Minibinder recognition of the orange carotenoid-binding protein

The starting design is a helical minibinder of 86 residues that lays its second helix across the N-terminal domain of the orange carotenoid-binding protein (OCP) from Synechocystis sp. Every structure and effect on binding described here comes from computation, not experiment.

Target sequence: ADVVPATIARFSQLNAEDQLALIWFAYLEMGKTLTIAAPGAASMQLAENALKEIQAMGPLQQTQAMCDLANRADTPLCRTYASWSPNIKLGFWYRLGELMEQGFVAPIPAGYQLSANANAVLATIQGLESGQQITVLRNAVVDMGFTAGKDG

Starting design: SDEAERIYRRIREEILEIHRRHGAVPAGFQLLMVLEFLADEATVEVVEEIGPELIELLREVGLDDPDFINEFIETLREIIRRKRRQ

Predicted structure:
């Protein structure tokens, strides 16, 4: 029973708003910006299309789209997201964090307070070695989105 | 090759800048995205040439957890194997 799987499980039990805020706070505390250095991969172009769609929405719809991903709602965006590799899913969230910082996507509300459980999860992540932090965050977002037939 | 050297130099510059400004975790995420690019776009010759340098770059940015490094190495090996079968 190693700390990484336990942390992922605790993350998955948080409500959507805490999950989104935790990802955002982890982004702010562990670094801000992910920039793809190499020319675009075909797989990442699909994520870029989803990012463009979200940017075109109004702020409330943007927040709802992100909540839909965390809640695993059956939406076209959530189905598309589920088709991506774990690394593309992670890159998508880092790009969203960048867009939130730049004001192109609705930020987490000012003064948002994580629940006690969410704070404990964040504190655990902050104490891990960097590779373990990446593994936890990657696996936390891998289960978001909607895969048909998974609900059983 | 000159192409591989240009690709690696650009990757290295950006990864080190991300690490300097934002720390090891964002640099690591960008390196994982580099693996996605290599799998999709690069020739096997480019991957073979820059792979060892990418592994060293992981260590330079503080991503020296053995399990993480081994997974990164295995991913590079799988990319090379798949490309050689094509």
């Amino acid at each position: 029973a190693d700390v990484v799987p336990a942390t992922i499980a605790r993350f998955s039990q948080l409500n959507a708003e805490d999950q989104l805020a935790l990802i955002w706070f982890a982004y702010l505390e562990m670094g801000k910006t992910l920039t793809i250095a190499a020319p675009g991969a075909a797989s990442m172009q699909l994520a870029e299309n989803a990012l463009k769609e979200i940017q075109a929405m109004g702020p409330l719809q943007q927040t709802q789209a992100m909540c839909d991903l965390a809640n695993r709602a059956d939406t076209p965006l959530c189905r598309t997201y589920a088709s991506w590799s774990p690394n593309i899913k992670l890159g998508f969230w880092y790009r969203l964090g960048e867009l939130m910082e730049q004001g192109f996507v609705a930020p987490i509300p000012a003064g948002y307070q994580l629940s006690a459980n969410a704070n404990a999860v964040l504190a655990t992540i902050q104490g891990l070695e960097s590779g373990q932090q990446i593994t936890v965050l990657r696996n936390a977002v891998v289960d978001m989105g909607f895969t048909a037939g998974k609900d059983g | 090759s000159d192409e591989a050297e240009r690709i690696y130099r650009r990757i290295r510059e950006e990864i080190l800048e991300i690490h300097r400004r934002h720390g090891a975790v964002p640099a690591g995420f960008q390196l994982l995205m580099v693996l996605e690019f290599l799998a999709d776009e690069a020739t096997v010759e480019v991957v073979e040439e820059i792979g060892p340098e990418l592994i060293e770059l992981l260590r330079e940015v503080g991503l020296d957890d053995p399990d993480f490094i081994n997974e990164f190495i295995e991913t590079l090996r799988e990319i090379i194997r798949r490309k050689r079968r094509q």

The binder's V25, F29 and M33 cover a nonpolar target surface that includes M30, L34, I36, Y94 and I134. Binder E36 hydrogen bonds to target S85 and N87. From the fourth helix, F68 rests on target G131 and I134, and E71 forms a salt bridge with target R138. This design is the initial lead, and all substitutions are in the binder.

Round 1 makes H22->S + E41->L. H22, in the first helix, lies against target T33, while E41 grazes target G40 and A41. The predicted effect is negative. No reliable pose emerges, so the cause remains open.

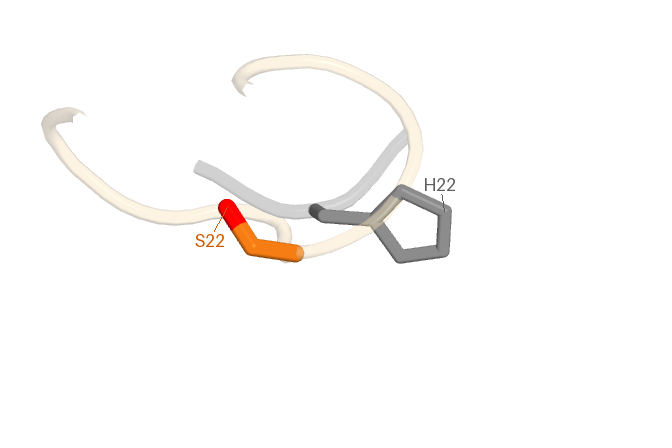
H22->S, with the old binder laid onto the new pose and no target residue near enough to draw; close-ups show old side chains gray, new ones orange and target residues blue. Each close-up shows one of several predicted models, with close polar atoms joined by dashes; only those that persist from model to model count as bonds in the text.

Round 2 tries Q30->H + M33->F. Q30 touches target L34 through I36 and hydrogen bonds to the T35 backbone; M33 meets target I36, M44 and N87. The pair is predicted to weaken binding. The binder's placement becomes uncertain, perhaps because rings fit poorly where flexible chains lay.

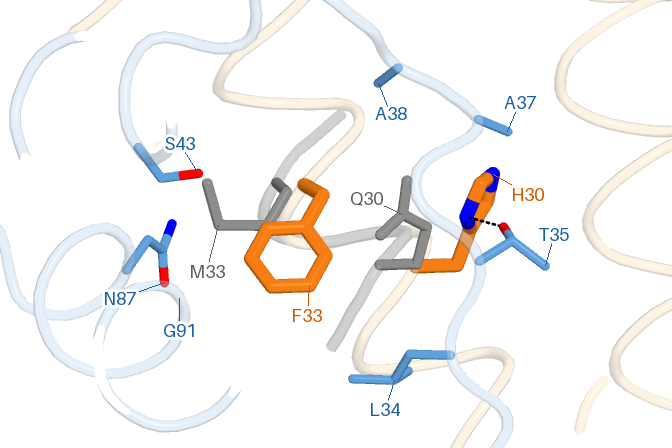
Q30->H + M33->F, with target L34, T35, A37 and N87.

In round 3, P26->W + F37->L replaces a proline resting on target M30 and G31 and a ring against target A38 and P39. Binding is predicted to weaken, and without a dependable pose neither substitution can be singled out.

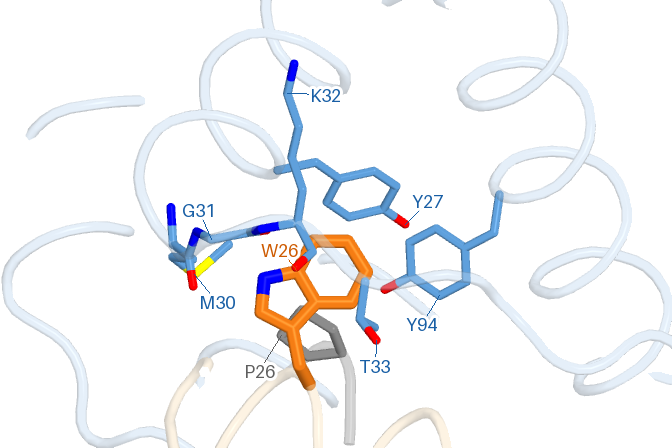
P26->W, with target M30, G31, T33 and Y94.

Round 4 brings A24->N + G62->S. A24 only brushes target S130, and the loop residue G62 has no lasting target contact. The predicted effect is negative, with no settled pose. These sparse contacts do not explain the result.

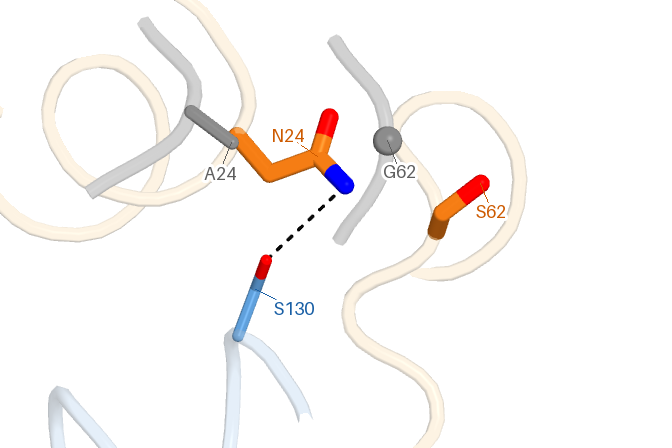
A24->N + G62->S, with target S130.

Round 5 combines V25->F + P26->A + E36->D along the second helix. V25 sits among target M30, S130, Q133 and I134, P26 touches target M30 and G31, and E36 bonds to target S85 and N87. The set is predicted to strengthen binding and becomes the current lead. The pose shifts: F25 leaves target S130 and adds L34 and L137, A26 skims target T33 and L34, and the shorter D36 keeps both hydrogen-bond partners. Binder Q30 now bonds to the target A37 backbone. Better filling of the nonpolar patch by F25 is a plausible reason, though its contribution is not isolated.

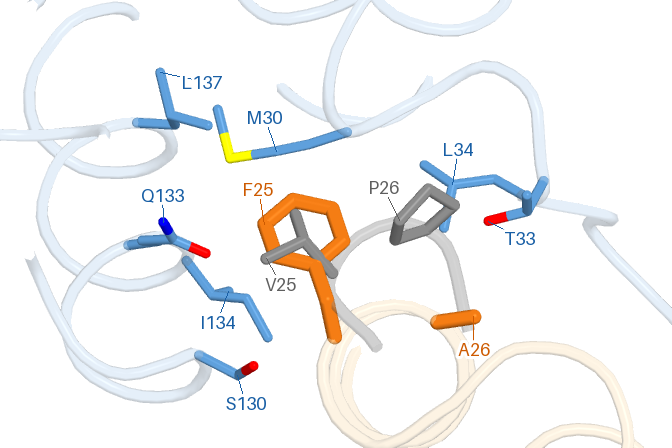
V25->F + P26->A, with target M30, L34, Q133, I134 and L137.

Round 6 tests A26->W + L63->T, changing the alanine beside target T33 and L34 and a loop leucine on target S130. Predicted binding is essentially unchanged, and the current lead stays. W26 meets target M30, L34 and Y94, and T63 hydrogen bonds to target E129 and the G131 backbone. However, F25 loses target L34, and F29 loses target I36 and Y94, so gains and losses may cancel.

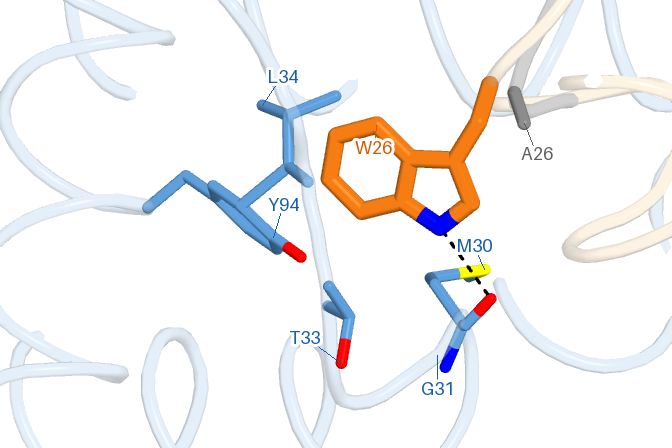
A26->W, with target M30, L34 and Y94.

Round 7 introduces D65->N + I69->R. The loop residue D65 touches target Q132, while I69, in the fourth helix, makes no steady target contact. The predicted effect is strongly positive, and both substitutions are carried forward. N65 keeps the old contact and hydrogen bonds to target E129, while binder D67 gains contact with target V4 and a hydrogen bond to Q132. D65 lay near the like-charged E129 in the starting design, so the amide probably trades repulsion for a bond. R69 does not engage the target, but an indirect contribution cannot be excluded.

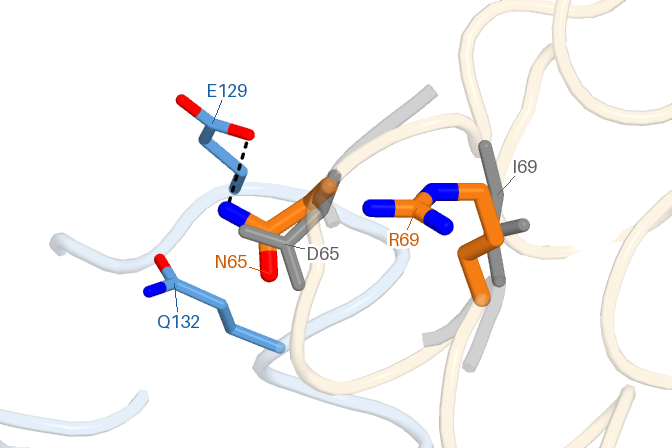
D65->N + I69->R, with target E129 and Q132.

Round 8 applies D36->E + D67->R + E71->R. D36 bonds to target S85 and N87, D67 to target Q132, and E71 to target R138 and N139. Together they are predicted to weaken binding severely, and no trustworthy pose remains. Glutamate at position 36 was accommodated in the starting design, so suspicion falls on the charge reversals, especially an arginine facing target R138.

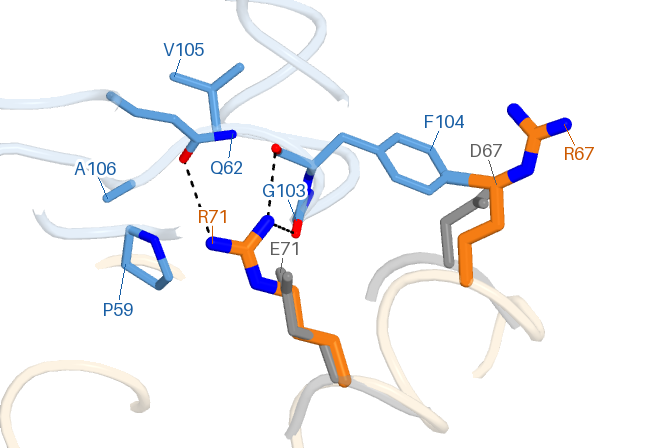
D67->R + E71->R, with the old binder laid onto the new pose and target P59, Q62, F104 and V105 drawn.

In round 9, H19->F + T43->P alters a first-helix residue and a loop residue, neither in steady contact with the target. The predicted effect is neutral, and the pair is not kept. The new side chains also stay off the interface, which likely accounts for this.

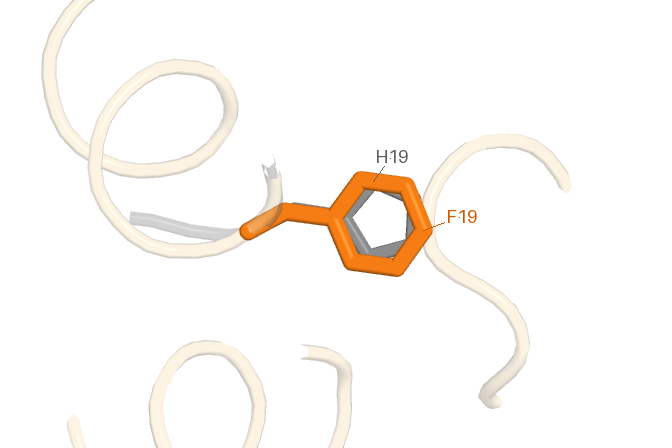
H19->F, with no target residue close enough to be drawn.

Round 10 makes H22->Y + L32->H + M33->Y. H22 touches target T33, L32 lies on target N87, and M33 meets target I36, G40 and N87. This combination is predicted to weaken binding. Y22 keeps its partner, H32 reaches target R138, and Y33 bonds to the backbone of target N87 and G91, but D36 loses target S85 and I88. Polar rings in the middle of the helix may disturb neighbouring interactions more than their new bonds repay.

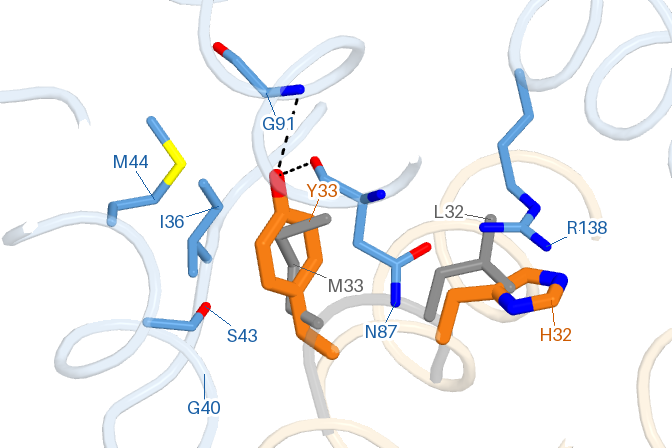
L32->H + M33->Y, with target I36, M44, N87, G91 and R138.

Round 11 tries I11->K + F25->N + G28->Y. I11 lies off the interface, F25 fills the patch around target M30, L34 and L137, and G28 just reaches target I134. The predicted effect is strongly negative, leaving the pose unresolved. A polar residue on that patch, crowding at position 28 or disruption of the binder's own packing could each contribute.

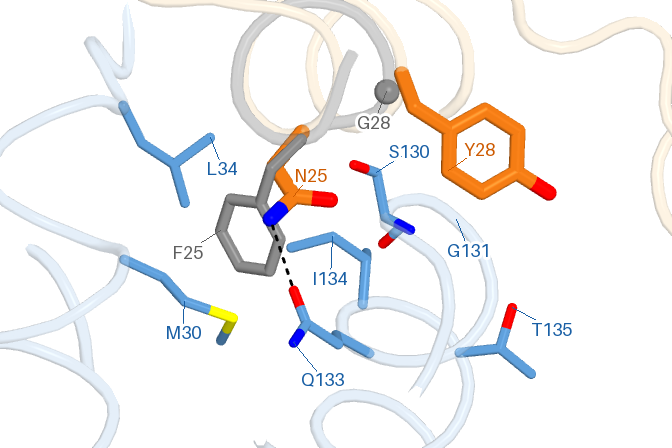
F25->N + G28->Y, with target M30, L34, Q133 and I134.

Round 12 joins A26->S + Q30->L + D40->K. A26 lightly touches target T33 and L34, Q30 bonds to the target A37 backbone, and D40 grazes target S43. Binding is predicted to weaken. S26 bonds to target T33 and K40 makes only glancing contacts, while L30 touches target A37 without the hydrogen bond. That loss may matter, as may L32 and M33 no longer resting against target N87.

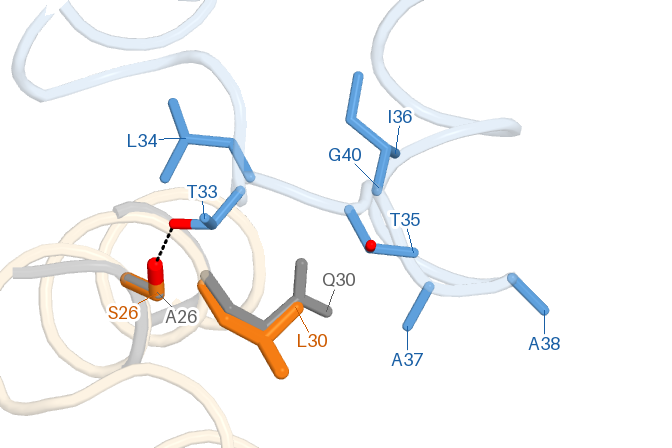
A26->S + Q30->L, with target T33, L34 and A37.

In round 13, F25->V + Q30->H restores the original valine on the nonpolar patch and replaces the glutamine bonded to target A37. The predicted effect is sharply negative, with no reliable placement. Valine supported a defined pose at the start, whereas both designs containing H30 lack one, so histidine may add to the cost of losing the phenyl ring.

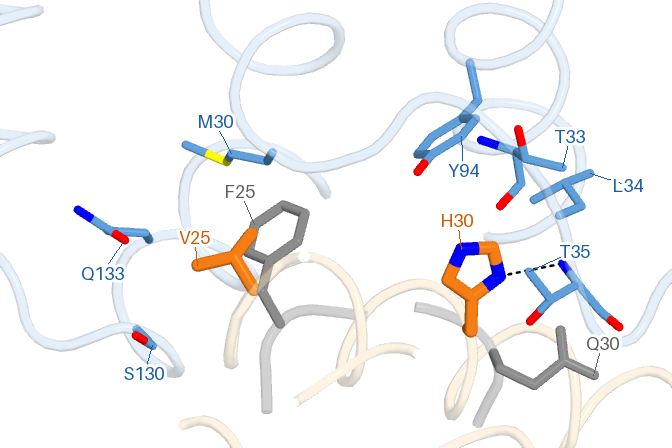
F25->V + Q30->H, with target M30, L34, T35 and Q133.

Round 14 tests F29->Y + F37->D. F29 nestles among target L34, I36, L90, G91 and Y94, and F37 covers target P39. These substitutions are predicted to weaken binding. Y29 bonds to the target G91 backbone but leaves L34, I36 and Y94, while D37 gives up target P39 for further bonds to S43. The polar gains apparently fail to replace the nonpolar packing.

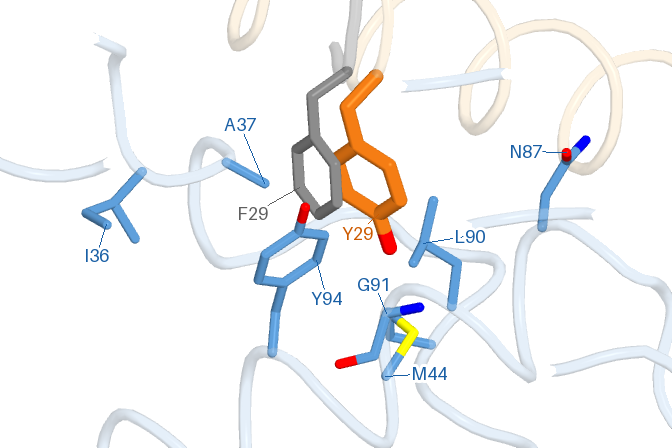
F29->Y, with target I36, A37, L90, G91 and Y94.

Round 15 makes A24->S + A42->V. A24 brushes target S130 and I134, and the loop residue A42 has no steady target partner. The predicted effect is slightly positive, and this design becomes the current lead. The contacts at both positions are unchanged and do not explain the small gain.

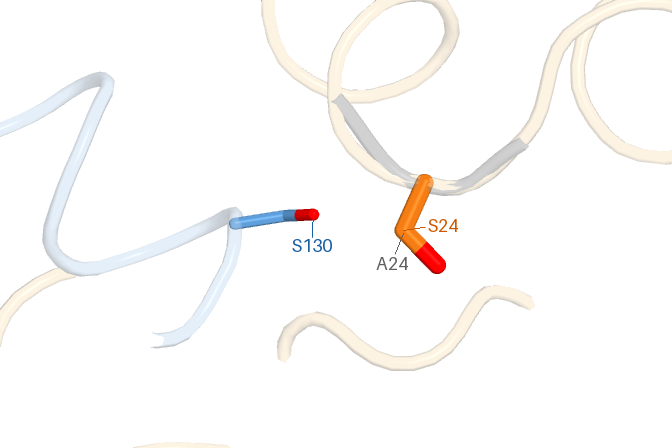
A24->S, with target S130.

The best design overall carries A24->S + V25->F + P26->A + E36->D + A42->V + D65->N + I69->R, from rounds 5, 7 and 15. Its interface is confidently modelled, and its predicted binding is far stronger than that of the starting design.

Final design: SDEAERIYRRIREEILEIHRRHGSFAAGFQLLMVLDFLADEVTVEVVEEIGPELIELLREVGLDNPDFRNEFIETLREIIRRKRRQ

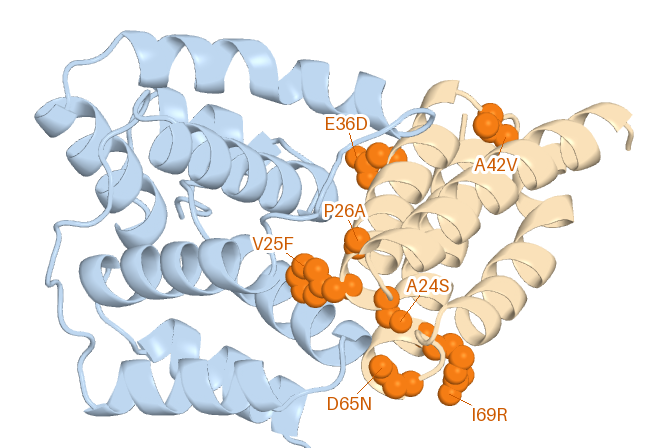
The final complex, with the target pale blue, the binder pale orange and side chains that differ from the start as orange spheres.

Against this target, the predictions favor a nonpolar face on the binder's second helix: F25 and F29 on the patch formed by target M30, L34, L90, Y94, I134 and L137, supported by L32, a flexible M33, and F37 on target P39. Binder F68 adds packing from the fourth helix. Around this core they favor matched polar groups: Q30 for the target A37 backbone, D36 for target S85 and N87, a neutral N65 for target E129, D67 for target Q132, and an acidic E71 for target R138.

The predictions disfavor designs that make the core polar, put histidine or leucine at position 30, or reverse the charges at positions 67 and 71. Added hydrogen bonds do not appear to help when they displace existing packing. Because the substitutions came in groups, each preference for a single position remains an inference.